# An antibody Fv against an S1 motif domain-containing protein

Our target is an S1 motif domain-containing protein.

Target sequence: MTKFKCVKSTSSSEYSPKVGDVIEGRIMHVERRGKIEPRILLSKVSDRKDANGNPYFGEGENIPLEGGIWSWEEVK

Starting antibody Fv, numbered sequentially along each chain: VH: EVQLVQSGAEVKKPGESLKISCKGSGYNFAYSAIGWVRQMPGKGLEWMGIIWIGDSDIRYSPSFQGQVTISADKSISTAYLQWSSLKASDTAMYYCARGPGSYHARHALAYWGQGTLVTVSS VL: QSVLTQPPSVSGAPGQRVTISCTGSSSNIGAGSRVHWYQQLPGTAPKLLIYGNKYRSSGVPDRFSGSKSGTSASLAITGLQSEDEADYYCQSYDELLDTAVFGGGTKLTVL

Structure prediction before any mutation:
């Protein structure tokens, strides 16, 4: 499993990952509206929690590698 | 303590305008989203739309697009739901609500106002 | 007609287990959209019970649980109590309509 660091965030949520946050997962690709897009399939939730104390990312979440709310870069 | 306090009940006639309010406190209003839900008497919940306060991004359910206006005033931590011309079929309870703030809770509504009853009759 | 279909009513005796189904389609639950569940007691605003398919809101007992498979979701209530008598709604996001949608609601009666 690979670690990814947040390098950009446009989130309006106070609970959202911030630049510098690290997540762990693997790259997967999905087709959306005729395009193949890279996403991170999370292997672990981040340490951040929401207003109820539940993890910010749920189990089995996949998120865009870039071009969405956050941008992520591989850490090695 | 997170609270959403809605404006009081309204009794209106068809054709009248109306603007109801939802005031948030106990959290950072500018970094939240406010959803609006209709419940007609004896009926289920209906999603009307949502406003993301920080960038004023507003999304309406297709059934309500063009029927109501959702807006907000960040300076007083207040969201609004507005009709230009009420119909008798607008008689319902209207709730505002906000989410718990996580990615997997998109569009979930964790904190609810007490509701505003709108009665439209001749 | 609701985009998400729920049985109009379910019933159970105290102490029993009941489930409430929420049937969607490939444009909502089947597209990977999360499912949220609400309880509405008579004369009150809805209360968020479960969100993100299976995460309980603060203060919700663990006898309430949620699951999702394929295009459907289920709310399970074990150890049924008289105070569980309420209306229950599922909610998800529909990618074709580009909006959140509620199920039609299920009235739970405790016998």

Every structure here, and every gain, loss or lack of change, is computed rather than measured.

## CDR-H3 and the light-chain framework

We begin with heavy-chain S102Y, which is predicted to destabilize the complex relative to the starting design, our template. In the template, this CDR-H3 serine hydrogen-bonds to target D50 and rests against D50 and Y56. With tyrosine, the antibody cannot be placed reliably on the target. Tyrosine keeps a hydroxyl, but probably holds it too far from the backbone to do the same job.

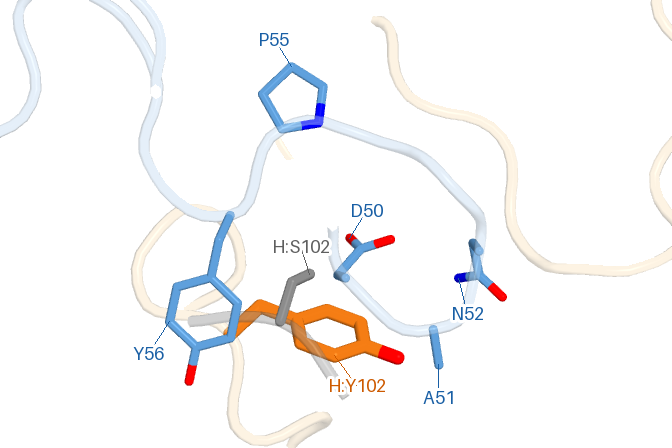
Heavy-chain S102Y near target D50 and Y56, with the old side chain gray, the new one orange and target residues blue. Dashes in these pictures mark polar contacts in a single prediction; the text goes by what most predictions agree on, which may be fewer bonds.

Heavy-chain S102F is also disfavored by the calculation. Phenylalanine brings a ring with no hydroxyl, so its side chain cannot replace the serine's hydrogen bond to target D50. The binding geometry is again uncertain, which leaves crowding as a plausible but unconfirmed second cost.

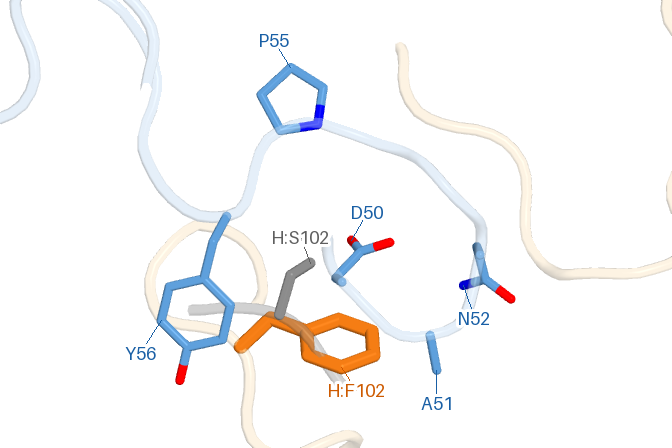
Heavy-chain S102F with target D50, P55 and Y56.

Now take light-chain Y51H, which leaves predicted stability about the same. This framework tyrosine hydrogen-bonds to target D50, N52 and N54 and lies against both asparagines. Histidine keeps only the bond and packing with N54. Elsewhere, heavy-chain Y111 gains a hydrogen bond to target N52, while light-chain Y55 loses its packing with target N54 and G58, and light-chain R56 its backbone bond to N54. A smaller polar ring seems tolerable, but the template keeps tyrosine.

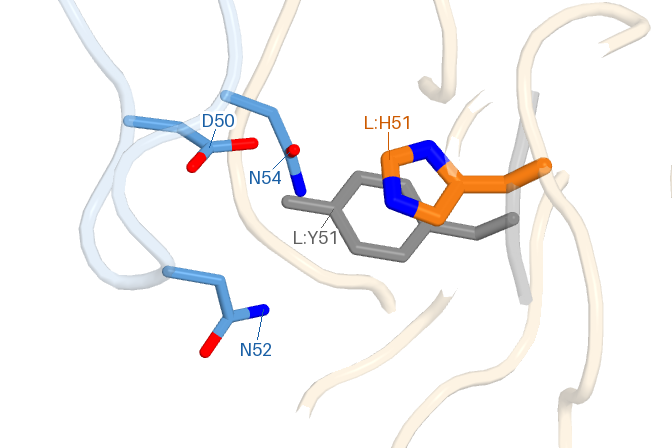
Light-chain Y51H with target D50, N52 and N54.

Back in CDR-H3, the calculation disfavors heavy-chain S102I. No dependable arrangement emerges to compare with the serine's contacts at target D50 and Y56. Isoleucine is branched and nonpolar, so the difficulty here evidently extends beyond aromatic rings.

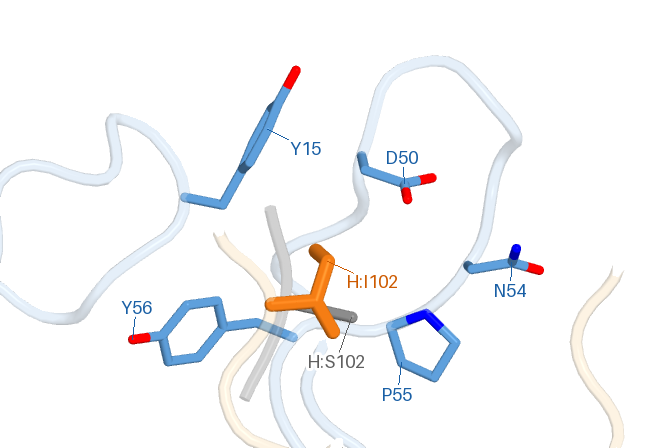
Heavy-chain S102I with target Y15, D50 and Y56.

One residue along, heavy-chain Y103I is predicted to destabilize the complex. The template's tyrosine nestles among target Y56, F57, E61, I63 and W70, and its backbone hydrogen-bonds to that of Y56. The new contacts are unresolved, but isoleucine, although hydrophobic, probably lacks the reach and flat face to cover this largely aromatic patch.

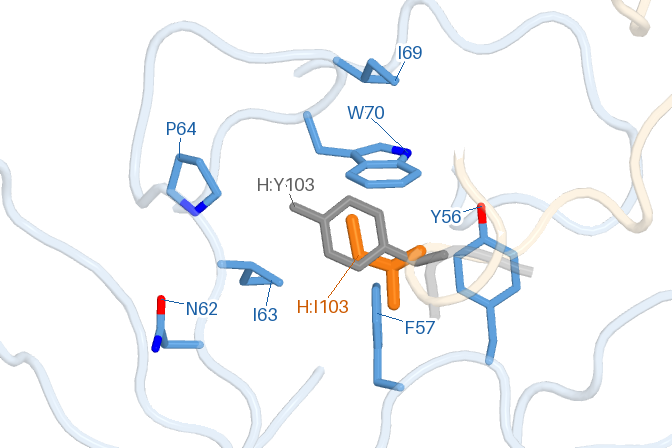
Heavy-chain Y103I with target Y56, F57, I63 and W70.

Heavy-chain S102R is strongly disfavored by the calculation. You might expect arginine to turn the serine's hydrogen bond with target D50 into a salt bridge, yet the model finds no convincing way to seat the antibody. Taken together, the replacements here suggest that small size matters more than complementary charge.

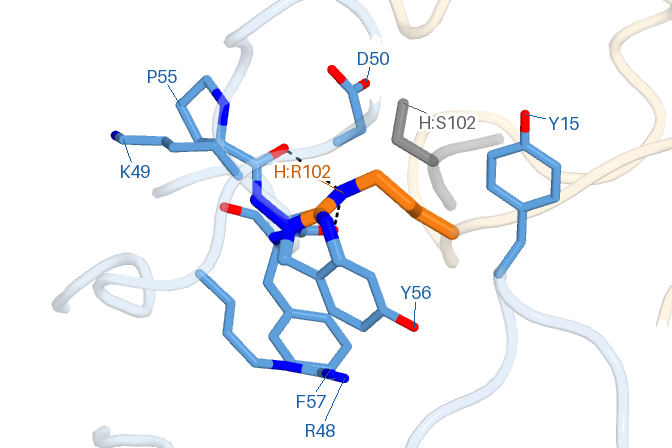
Heavy-chain S102R with target R48, K49, D50 and Y56.

With light-chain Y51K, the prediction is a less stable complex. Lysine could also pair with target D50 in principle, but its contacts cannot be assigned with confidence. A flexible, charged chain seems a poor substitute for a ring that both bonds to and leans on target N52 and N54.

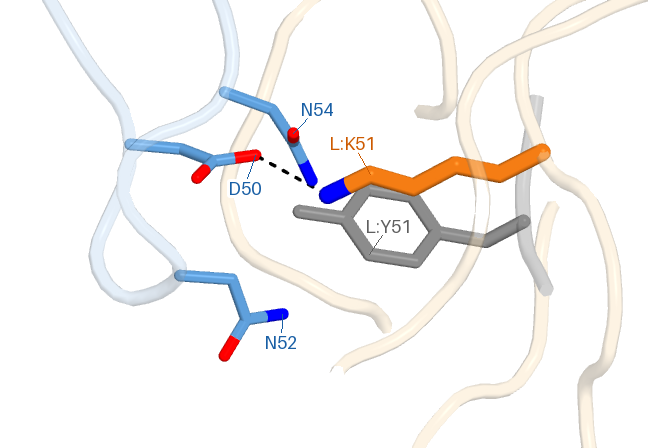
Light-chain Y51K with target D50, N52 and N54.

## CDR-L2, the heavy-chain loops and the framework

Light-chain Y55D, in CDR-L2, is predicted to destabilize the complex. The tyrosine lies across target N54, P55 and G58 and hydrogen-bonds to the backbone of E59. We have no trustworthy geometry for aspartate, but it offers much less packing surface and may bring a negative charge too near target E59.

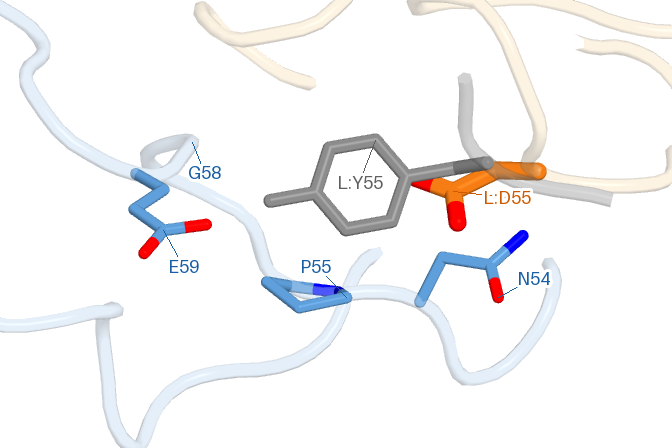
Light-chain Y55D with target N54, P55, G58 and E59.

The next design combines heavy-chain G101L with light-chain S57N, and the calculation is essentially indifferent. In CDR-H3, the leucine only grazes the target, as glycine does. In CDR-L2, asparagine turns a glancing contact with target N52 into a hydrogen bond. The antibody shifts, and light-chain R34 gains a bond to the backbone of target E59. However, heavy-chain S102 loses its bond to target D50, and light-chain Y51 and Y55 lose packing with target N52 and G58, respectively. Gains and losses may cancel, and neither replacement is kept.

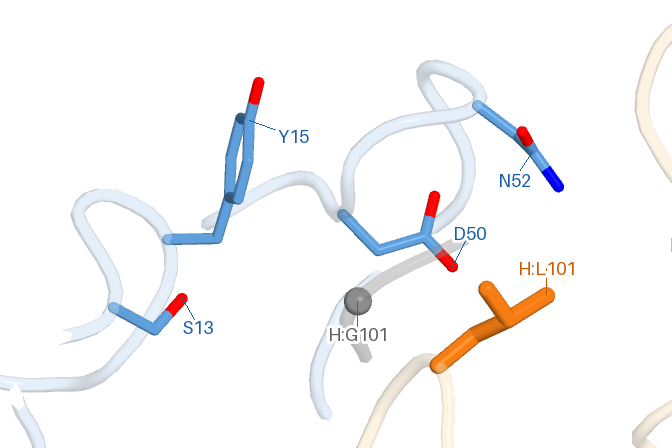
Heavy-chain G101L with target S13, Y15, D50 and N52.

Heavy-chain S32T makes no appreciable difference to predicted stability. Neither residue holds a steady contact with the target in this comparison, so the extra methyl group in CDR-H1 presumably has little to act on. Serine stays.

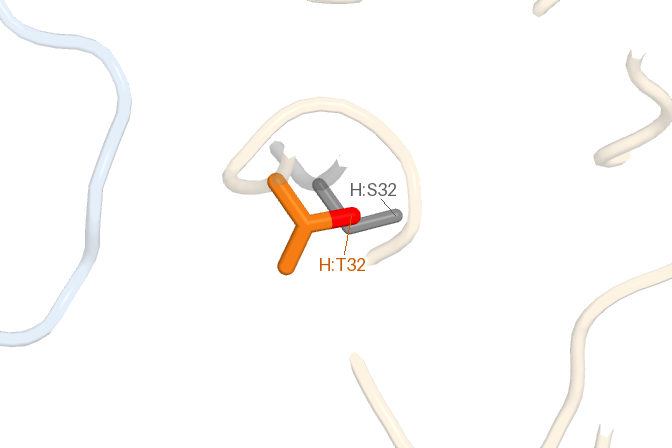
Heavy-chain S32T, with no target residue close enough to be drawn.

The calculation disfavors light-chain Y51D, and leaves its placement on the target in doubt. Aspartate is probably too short to reproduce the tyrosine's contacts with target N52 and N54, and it may be repelled by target D50.

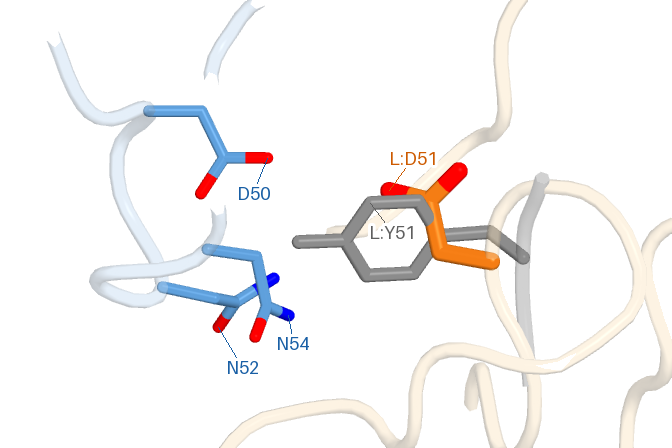
Light-chain Y51D laid onto the template's pose, with target D50, N52 and N54.

## The target's D50–E59 loop and its arginines

Heavy-chain H104V is predicted to stabilize the complex, and this design becomes the template. The CDR-H3 histidine hydrogen-bonds to the backbone of target P55 and touches F57 and G58. Valine instead sits against target Y56 and forms a backbone-to-backbone hydrogen bond with it, although light-chain Y51 loses its packing with target N52. A compact, beta-branched side chain may help the two backbones align.

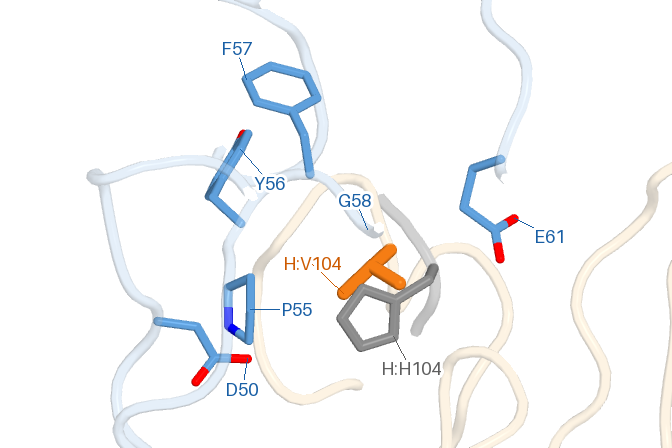
Heavy-chain H104V with target P55, Y56, F57 and G58.

On this template, light-chain D98E is neutral in the calculation. The CDR-L3 aspartate already forms salt bridges with target R32 and R33. Glutamate preserves them and adds packing against R33. Charge seems to matter more than length, and we retain aspartate.

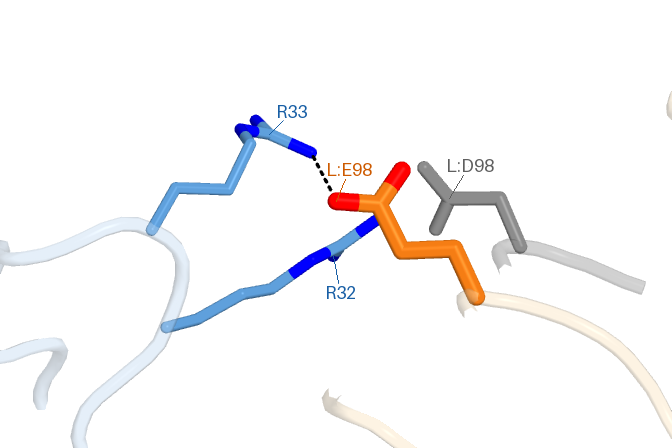
Light-chain D98E with target R32 and R33.

Heavy-chain V104W is disfavored by the calculation. Tryptophan still bonds to the backbone of target Y56, but trades valine's packing there for F57, G58 and E61. Heavy-chain A33 and light-chain Y51 gain packing with target Y15 and N52, respectively. Meanwhile, hydrogen bonds disappear between heavy-chain S102 and target D50, heavy-chain Y103 and target Y56, and light-chain A31 and target N62. The large ring appears to win its contacts at the expense of these bonds, so valine stays.

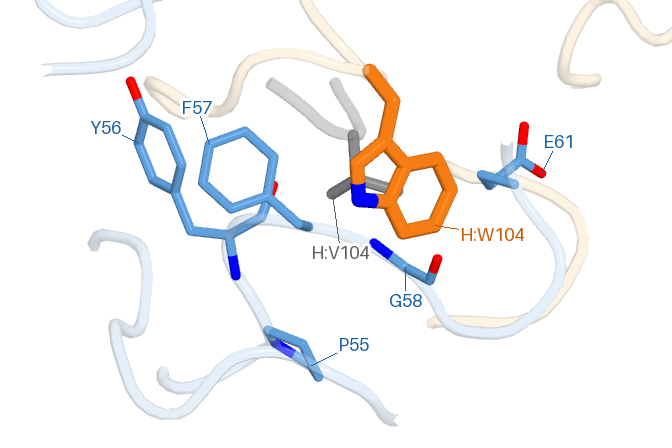
Heavy-chain V104W with target Y56, F57, G58 and E61.

The calculation favors light-chain S57P, which joins the template. Proline, like serine, only brushes target N52, and the changes lie elsewhere. Light-chain S58 gains hydrogen bonds to N52, including a backbone bond also seen in the starting design, and heavy-chain V104 gains packing with target F57. Because proline restricts the backbone, it may hold CDR-L2 in a shape that presents its neighbor well.

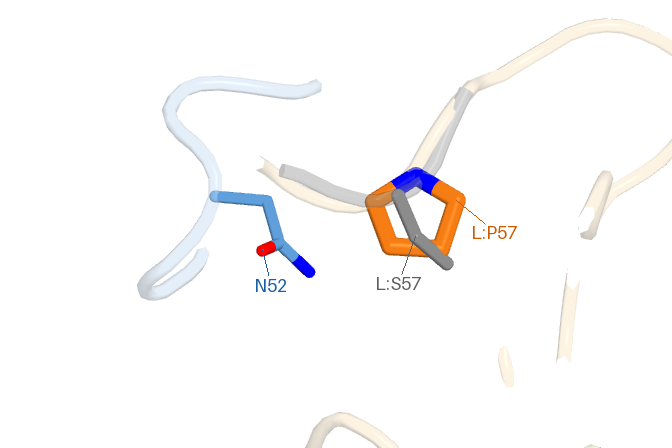
Light-chain S57P with target N52.

Light-chain Y51E is predicted to destabilize the complex severely. The template's tyrosine still bonds to target D50, N52 and N54 and rests on N54, whereas glutamate yields no well-defined binding mode. As with aspartate, losing the ring while placing an acid near D50 is a likely cause.

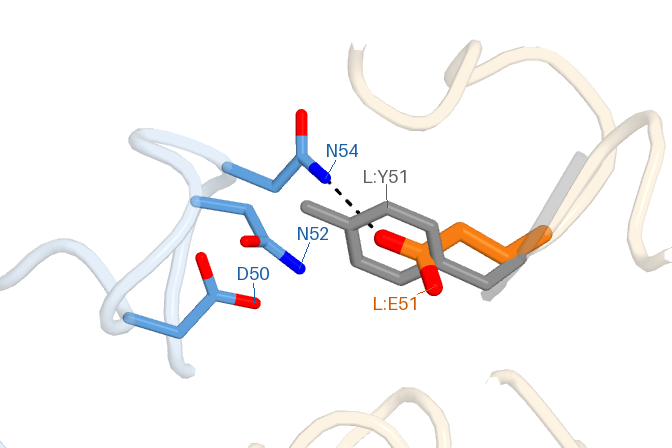
Light-chain Y51E with target D50, N52 and N54.

## CDR-L1 and CDR-L3

Light-chain G32H and R34N, made together in CDR-L1, are predicted to stabilize the complex, and both enter the template. Where glycine only skims target N62, histidine lies against M28 and L41 on the target's strands. Asparagine exchanges the arginine's salt bridge with target E61 for a hydrogen bond and keeps the packing. Heavy-chain R106 now forms a salt bridge with E61 and gives up its contacts with target Y15, which also loses a hydrogen bond to heavy-chain S32. The benefit could come from the new hydrophobic contact, the exchange of partners at E61, or both; we cannot credit either replacement alone.

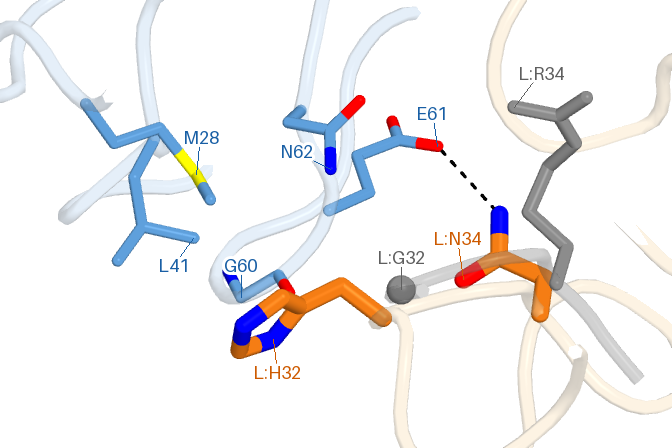
Light-chain G32H and R34N with target M28, L41, E61 and N62.

In this new setting, light-chain D98E leaves predicted stability essentially unchanged. Either acid forms salt bridges with target R32 and R33, and this time glutamate's added packing is against R32. Again the charge seems sufficient, and the template keeps aspartate.

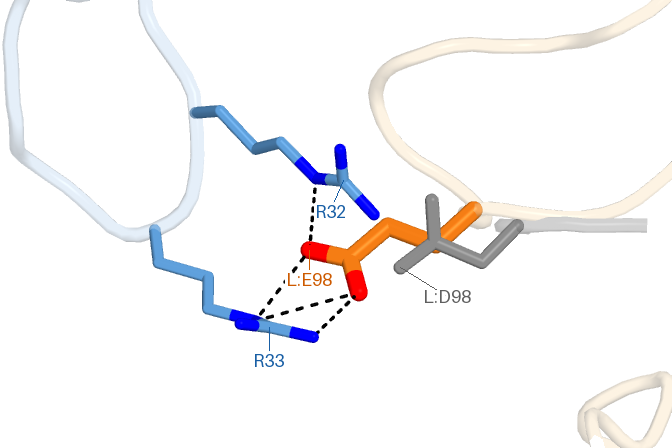
Light-chain D98E beside target R32 and R33.

## The whole interface

The best design of the series carries heavy-chain H104V and light-chain G32H, R34N and S57P. The calculation strongly favors it over the starting design and models its interface with confidence.

Its sequence: VH: EVQLVQSGAEVKKPGESLKISCKGSGYNFAYSAIGWVRQMPGKGLEWMGIIWIGDSDIRYSPSFQGQVTISADKSISTAYLQWSSLKASDTAMYYCARGPGSYVARHALAYWGQGTLVTVSS VL: QSVLTQPPSVSGAPGQRVTISCTGSSSNIGAHSNVHWYQQLPGTAPKLLIYGNKYRPSGVPDRFSGSKSGTSASLAITGLQSEDEADYYCQSYDELLDTAVFGGGTKLTVL

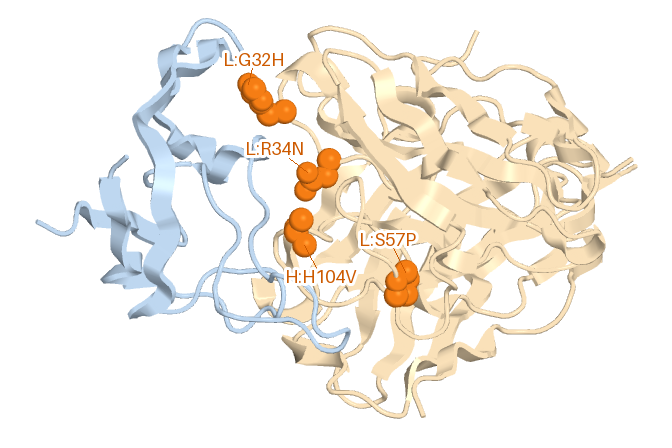
The whole final complex, with the target pale blue, the antibody pale orange and side chains that differ from the start as orange spheres.

So what does this target want from a binder? In CDR-H3, the predictions favor a small hydrogen-bonding serine at heavy-chain 102 facing target D50, a broad aromatic ring at heavy-chain 103 against target Y56, F57, I63 and W70, and a compact valine at heavy-chain 104 alongside the backbone of target Y56.

Along the target loop bearing N52 and N54, they favor a polar ring, tyrosine or histidine, at light-chain 51, tyrosine at light-chain 55 and proline at light-chain 57. Light-chain H32 and N34 are favored as a pair, the first meeting target M28 and L41, the second joining heavy-chain R106 at target E61. Acids at light-chain 95 and 98 complement target R32, R33 and R39, and either acid serves at 98.

The predictions argue against bulk at heavy-chain 102, tryptophan at heavy-chain 104, charge of either sign at light-chain 51, and giving up the rings at heavy-chain 103 or light-chain 55. Even a replacement that adds packing can be disfavored when the hydrogen bonds around it are lost.